Engineer: The target is the Rho-binding antiterminator from a Saprospiraceae bacterium: MPDRTPYRPISCSFYDELELAALQQRLCLVHFRDEEGGELRVQSRIRQLLTRDGEEFLQLDTGEWVRLDRLIAIDDKRLEHYC

The starting design is a 94-residue minibinder: HRRRRLRRQFRRDLAEAREALEAAIASGDVSREEALEVARHFREALRSLLELGEGLNISDEAVKEIFRLINDLQSEEAQRALRELLDVLERMAQ

The predicted pose of the binder on its target:
């Protein structure tokens, strides 16, 4: 199922963690929900961060784009723990 | 040759980051999308710095502070801090 939910911006402090990880080209365990609702855990660096039409995305090593509000965690940093 | 190439790339990336910063400030009404575009240029410049082998001088907290300032570009203090940062980085690129 395509992702039809309205985008909700993530915490700025979590976004800053993503910027740092992308800058360092650090391999992260990226835990996220795919568009069909399944949970995936992928070892990947963050190749890019992109804003498009008010929505924010990260790009995995595979070239796949993940909308940031579908993130569950990066390594041990869980999105739900950031304000 | 590789080190010289990396230094030229770093200088080029800094010039592009400064151009993006000044264009956003001159617009007078910095949108979130404009701020994120400036952030992209700064990230590229900082990556070039890290590739040059001198990036160990920048702490994680300093990196996060840079991006926080970019998200606050309406502030004259943020504008000044980012300009001063670019001045320092450009001297390092010489």
């Amino acid at each position: 199922m395509p992702d039809r939910t309205p985008y909700r911006p993530i915490s700025c402090s979590f976004y800053d963690e993503l910027e740092l990880a992308a800058l360092q080209q650090r391999l992260c365990l990226v835990h996220f929900r795919d568009e069909e609702g399944g949970e995936l855990r992928v070892q990947s660096r963050i190749r890019q961060l992109l804003t498009r039409d008010g929505e924010e995305f990260l790009q995995l090593d595979t070239g796949e784009w993940v909308r940031l509000d579908r993130l569950i965690a990066i390594d041990d940093k869980r999105l739900e723990h950031y304000c | 040759h590789r080190r010289r190439r990396l230094r030229r790339q770093f200088r080029r990336d800094l010039a592009e980051a400064r151009e993006a910063l000044e264009a956003a400030i001159a617009s007078g009404d910095v949108s979130r999308e404009e701020a994120l575009e400036v952030a992209r240029h700064f990230r590229e410049a900082l990556r070039s710095l890290l590739e040059l082998g001198e990036g160990l001088n920048i702490s994680d907290e300093a990196v996060k502070e840079i991006f926080r300032l970019i998200n606050d570009l309406q502030s004259e203090e943020a504008q000044r801090a980012l300009r001063e940062l670019l001045d320092v980085l450009e001297r390092m690129a010489q």

Where do they meet?

Analyst: Mainly along a helical stretch of the target, where acidic D16, E17 and E19 lie beside hydrophobic L20 and L23, and on neighboring strands bearing T51 and E56. The binder's second helix contributes R32, L36, R43, L46, R47 and L50, and its third adds D60, V63, K64 and F67. All the structures and changes in binding here are computed predictions, unconfirmed by measurement.

Engineer: What does F67L do in the binder's third helix?

Analyst: It scores below the starting design. The phenylalanine rests against the target's E19, and with leucine the complex cannot be placed reliably. The broad ring may cover that surface better than a smaller, branched side chain.

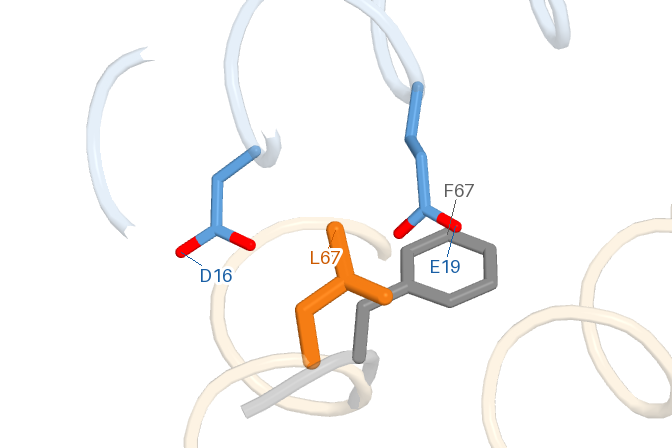
F67L near the target's D16 and E19, with the old side chain gray, the new one orange and target residues blue. Throughout, dashed lines are the polar contacts of just the one model drawn; only those that persist from model to model count as bonds in the text.

Engineer: And R43V/L50I, in the second helix?

Analyst: This mutant scores below the start. Binder R43 forms a salt bridge with the target's E19, and both original residues touch the target's L23. The new binding arrangement is uncertain. Lost charge could matter, as could two beta-branched residues in a helix, but their effects cannot be separated.

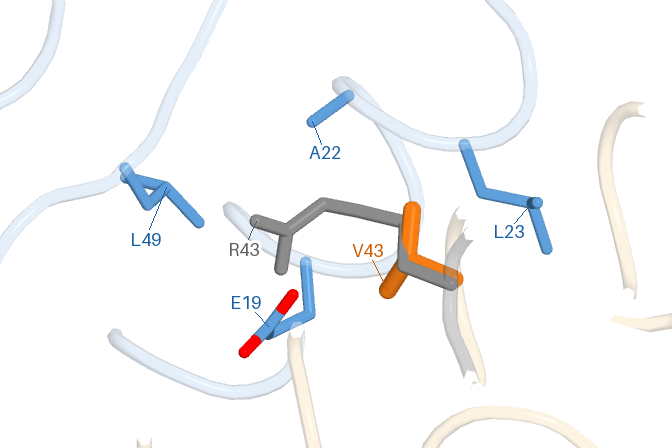
R43V laid onto the earlier design's pose, with the target's E19, A22, L23 and L49.

Engineer: What about N71R, in the third helix?

Analyst: It scores far above the start and becomes the best design so far. The asparagine makes no lasting contact, whereas arginine lies against the target's C12 and forms a salt bridge with its D16. Length and positive charge seem to extend the interface. Elsewhere, binder R32 gains a hydrogen bond to the backbone of target I10.

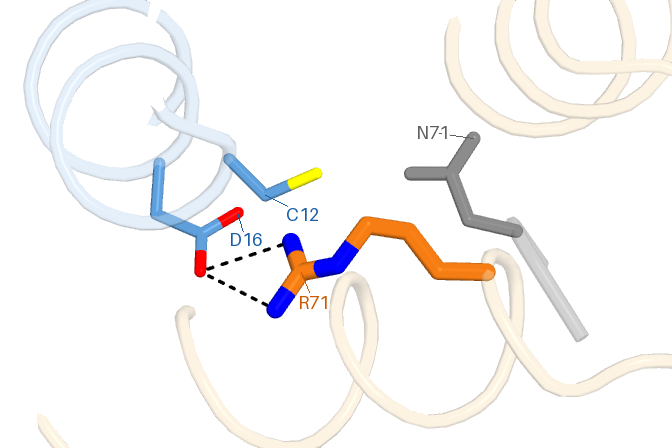
N71R with the target's C12 and D16.

Engineer: With R71 kept, how does L36Y/F67Y fare?

Analyst: Far below the best design so far. Position 36 still touches the target's Y15 but trades its E56 for T51, while position 67 stays against target E19. Binder R32 loses its backbone hydrogen bond, and R43 loses contact with target L49. Added bulk may unsettle these neighbors, though neither tyrosine can be singled out.

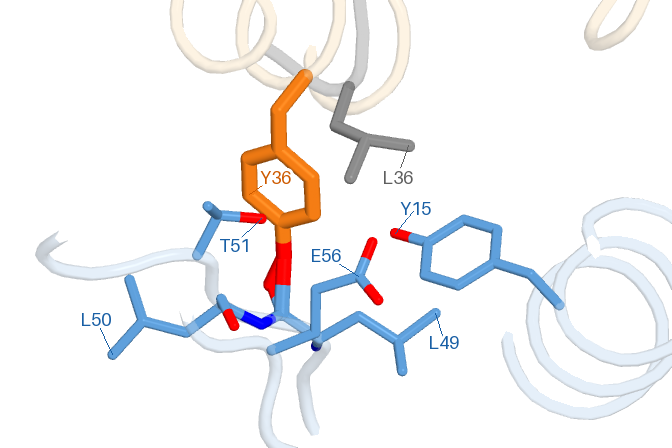
L36Y with the target's Y15, L49, L50, T51 and E56.

Engineer: What happens with R43H?

Analyst: The mutant scores below the best design so far. Arginine bridges to the target's E19 and also reaches its L23, Q48 and L49. Histidine touches target A22 and L23 and offers E19 a hydrogen bond, but misses the strand. Binder R32, E33 and L36 each lose a contact too. A shorter, mostly neutral side chain probably anchors this helix less well.

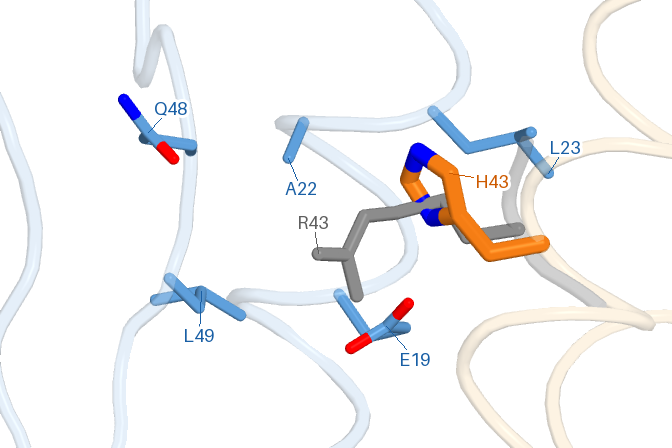
R43H with the target's E19, A22, L23, Q48 and L49.

Engineer: And R43Y/D60P, one replacement in each helix?

Analyst: That scores far below the best design so far. It removes the arginine that pairs with target E19 and the aspartate that hydrogen-bonds to target Q24. No dependable arrangement emerges, so this pair alone cannot show which loss matters.

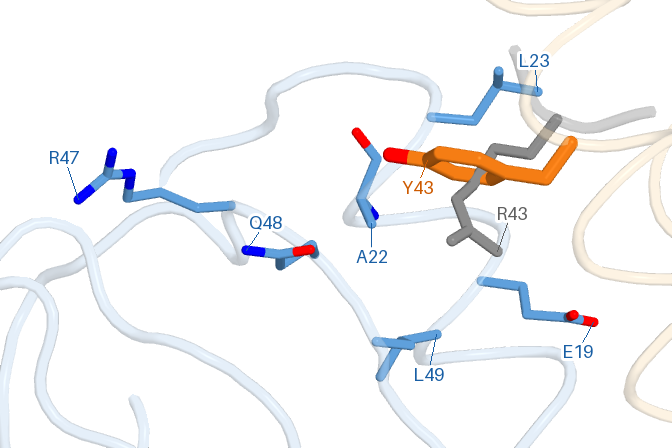
R43Y with the target's E19, A22, L23, R47, Q48 and L49.

Engineer: How about R32K/A39E, both in the second helix?

Analyst: It falls far below the best design so far. Binder R32 holds the target's P9, I10 and E56, while A39 only grazes its E19. Glutamate there would face an acidic surface and might be repelled, but the mutant's placement is unreliable and two things change at once.

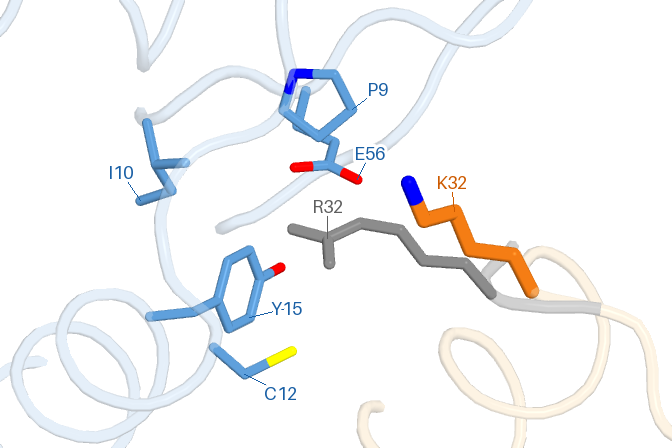
R32K laid onto the earlier design's pose, with the target's P9, I10, C12, Y15 and E56.

Engineer: What does R32K do by itself?

Analyst: Alone, it also scores far below the best design so far. Lysine just brushes the target's P9, losing both the salt bridge to E56 and the hydrogen bond to the I10 backbone. Charge appears insufficient: arginine's flat guanidinium group can serve several partners at once.

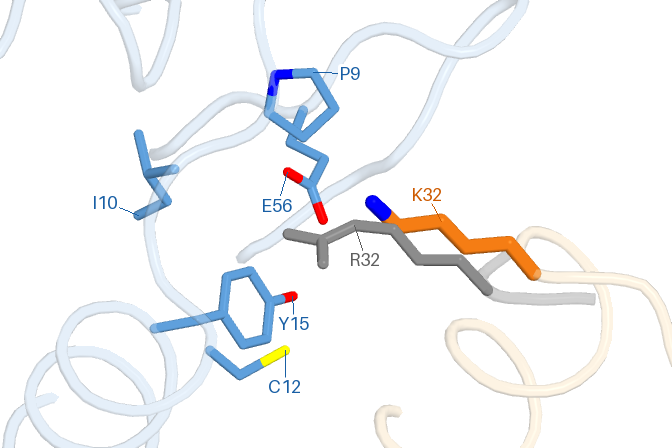
R32K with the target's P9, I10, C12, Y15 and E56.

Engineer: What comes of R47E/R71Y?

Analyst: A score far below the best design so far. Binder R47 lies against target Q25, and R71 pairs with target D16. The mutant's position is uncertain. Removing two positive charges and adding a negative one plausibly suits this acidic site poorly, though each replacement's share is unknown.

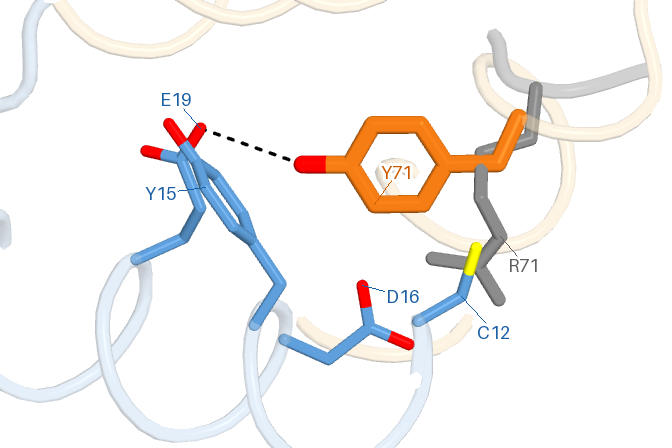
R71Y with the target's C12, Y15, D16 and E19.

Engineer: And K64S, in the third helix?

Analyst: That mutant lands far below the best design so far. Lysine forms a salt bridge with the target's E17, while serine keeps no consistent contact. Reaching that glutamate likely takes a long, positive side chain.

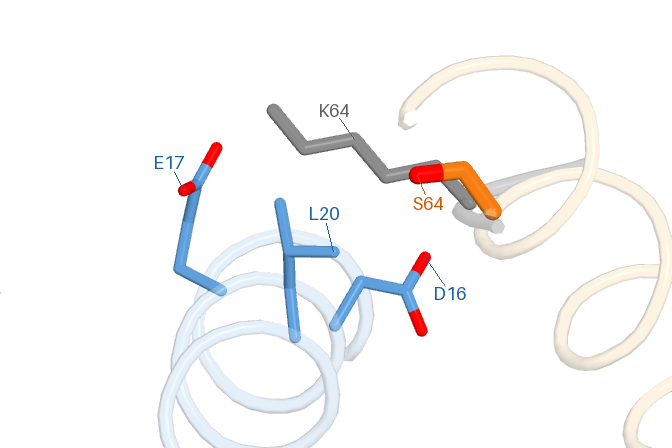
K64S with the target's D16, E17 and L20.

Engineer: How does R47Y do?

Analyst: It scores far below the best design so far. Tyrosine keeps the contact with target Q25 and even adds a hydrogen bond to it, so the contacts do not explain the drop. The missing positive charge is one possibility.

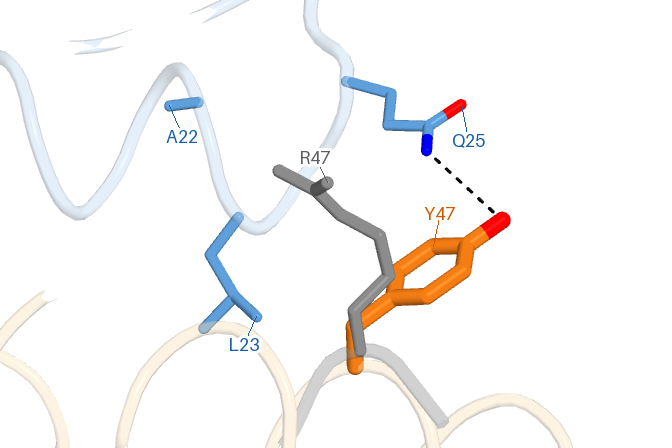
R47Y with the target's A22, L23 and Q25.

Engineer: What about R40N, in the second helix?

Analyst: The score is far below the best design so far. Arginine only skims the target's Q48 and L49, asparagine skims L49, and binder L36 gains contact with target T51. Such small differences hardly account for it. Lost charge or asparagine's weaker preference for helices might contribute.

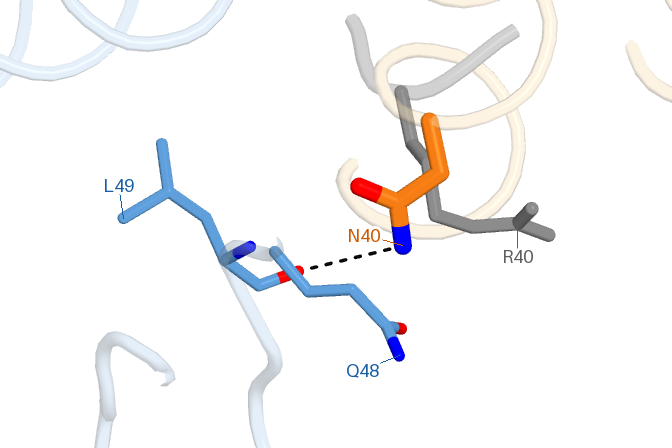
R40N with the target's Q48 and L49.

Engineer: And R43Y on its own?

Analyst: It scores far below the best design so far. The salt bridge to target E19 disappears, tyrosine settles against target Q24, and the binder shifts. Its L36 moves from the target's Y15 and E56 to E19 and L23, and its R32 loses the backbone hydrogen bond. Together with the other replacements here, this suggests R43 helps hold the helix in register.

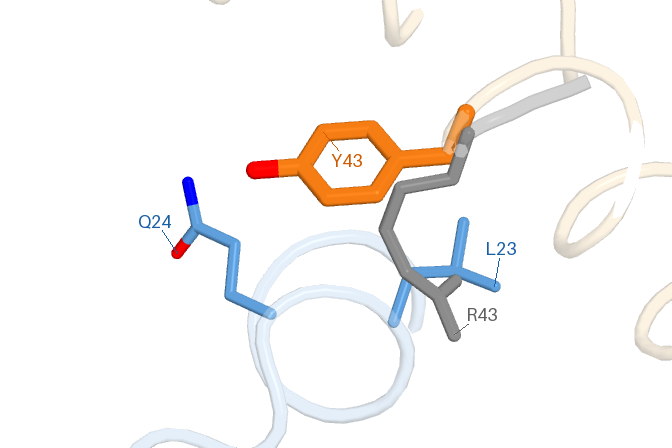
R43Y with the old binder laid onto the new pose, beside the target's L23 and Q24.

Engineer: What does L50T do in the binder's second helix?

Analyst: It puts the mutant far below the best design so far. Leucine nestles against the target's L23, whereas threonine makes no stable contact. It is presumably too short and polar to cover that hydrophobic spot.

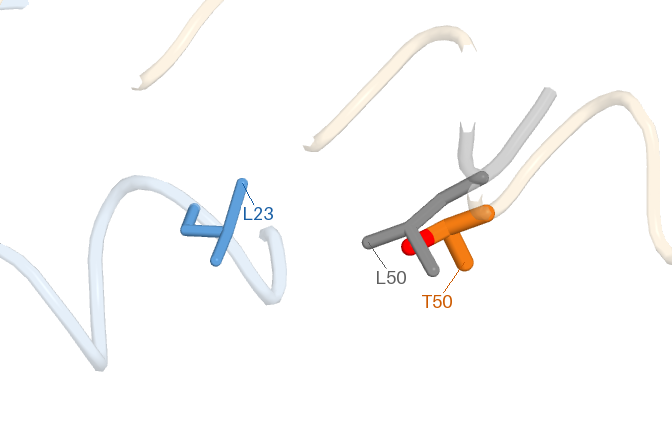
L50T with the target's L23.

Engineer: And D60P alone?

Analyst: It scores about level with the best design so far and is not carried forward. Proline keeps the contact with target L20 and gives up the hydrogen bond to Q24, which therefore seems dispensable. That points to R43Y as the main trouble in their earlier pairing.

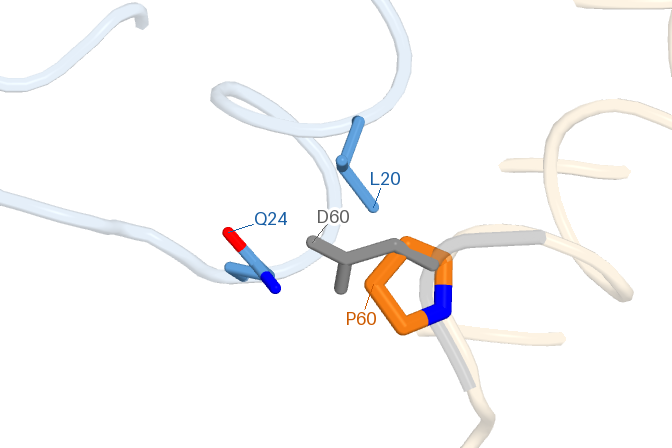
D60P with the target's L20 and Q24.

Engineer: How does E33A/A39K fare, in the second helix?

Analyst: This one scores above the best design so far, and both replacements stay. Position 33 gives up its contact with target T51. At 39, where alanine hardly meets target E19, lysine forms a salt bridge with target D16. Binder F67 also gains contact with D16, while R43 lets go of target L49. Both replacements make the binder more positive, which may suit the site, but neither can take sole credit.

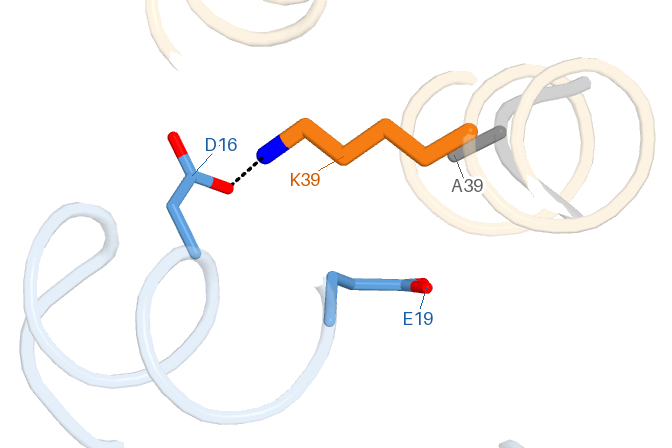
A39K with the target's D16 and E19.

Engineer: On that background, what about K64H/R71L?

Analyst: It scores far below the best design so far. Histidine only grazes the target's E17 and L20, and leucine loses hold of its C12 and D16. Binder K39 picks up a salt bridge to target E19, but that apparently cannot offset the two lost from the third helix.

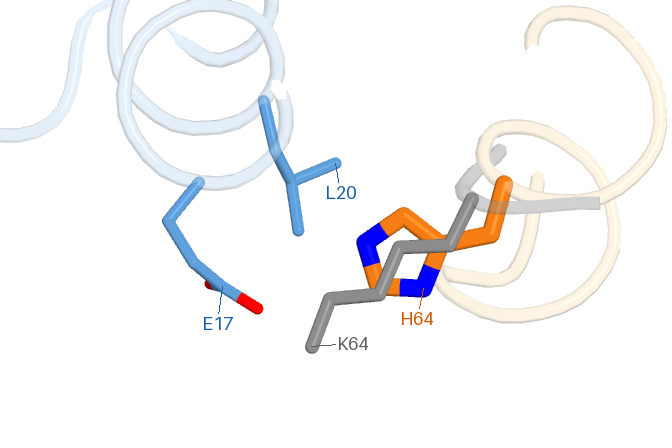
K64H with the target's E17 and L20.

Engineer: And K39R/R47H?

Analyst: The pair comes in far below the best design so far. R39 bridges to both D16 and E19 on the target and touches its Y15. However, H47 loses a hydrogen bond to the backbone of target L23, and binder R32 loses contacts with target P9, I10 and E56. Gains at one position may cost more elsewhere, though either replacement could be responsible.

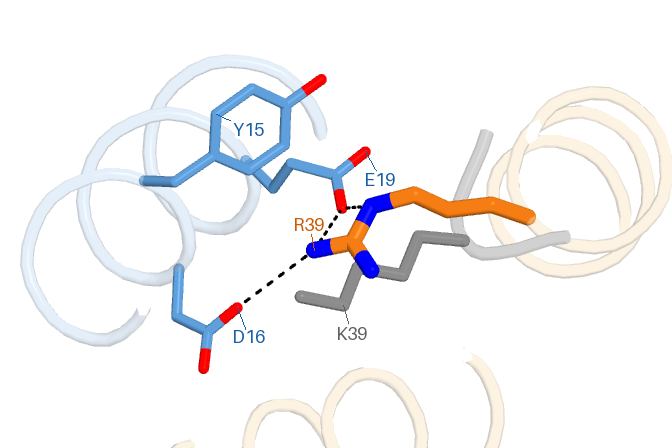
K39R with the target's Y15, D16 and E19.

Engineer: What does L36N do?

Analyst: It scores above the best design so far and is kept. Leucine touches the target's Y15 and E56. Asparagine retains Y15 and hydrogen-bonds to both T51 and E56, while binder K39 gains contact with Y15. A compact amide seems to match these polar strand residues better than leucine does.

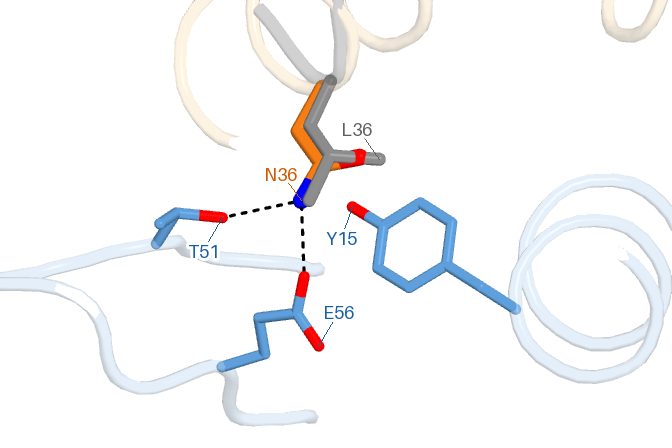
L36N with the target's Y15, T51 and E56.

Engineer: Which design is best overall?

Analyst: The one carrying E33A/L36N/A39K/N71R, which scores far above the start and has a confidently predicted interface: HRRRRLRRQFRRDLAEAREALEAAIASGDVSRAEANEVKRHFREALRSLLELGEGLNISDEAVKEIFRLIRDLQSEEAQRALRELLDVLERMAQ

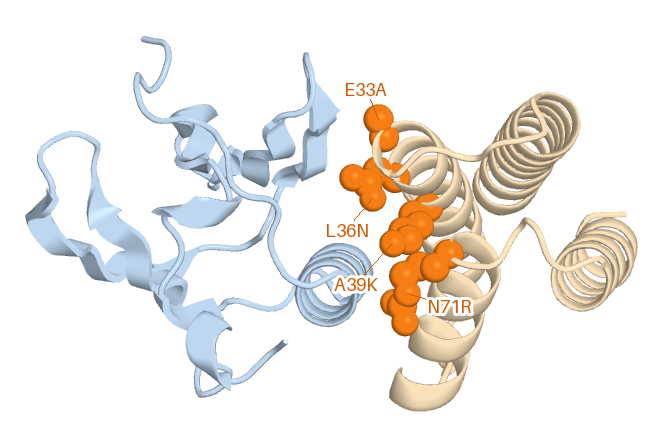
The final complex, with the target pale blue, the binder pale orange and side chains that differ from the start as orange spheres.

Engineer: So what does this target want from a binder?

Analyst: The predictions favor long, positive side chains facing its acidic helix: binder R71 and K39 at D16, K64 at E17, and R43 at E19, although K39's benefit is seen only alongside E33A. Toward the target's strands, they favor arginine at binder position 32, linking E56 with the I10 backbone, and a small hydrogen-bonding residue at 36 for T51 and E56.

They also favor hydrophobic cover, with binder L46, L50 and V63 around target L23, and F67's ring against target D16 and E19. Binder R40 and R47 look worth keeping for less clear reasons, while position 60 tolerates proline.

The changes to avoid are lysine at 32, rings at 43, leucine at 67, short polar residues at 50 or 64, and generally the removal of positive charge from this face. An extra local contact is no guarantee of stronger predicted binding, especially when the binder's R32 loses its hold.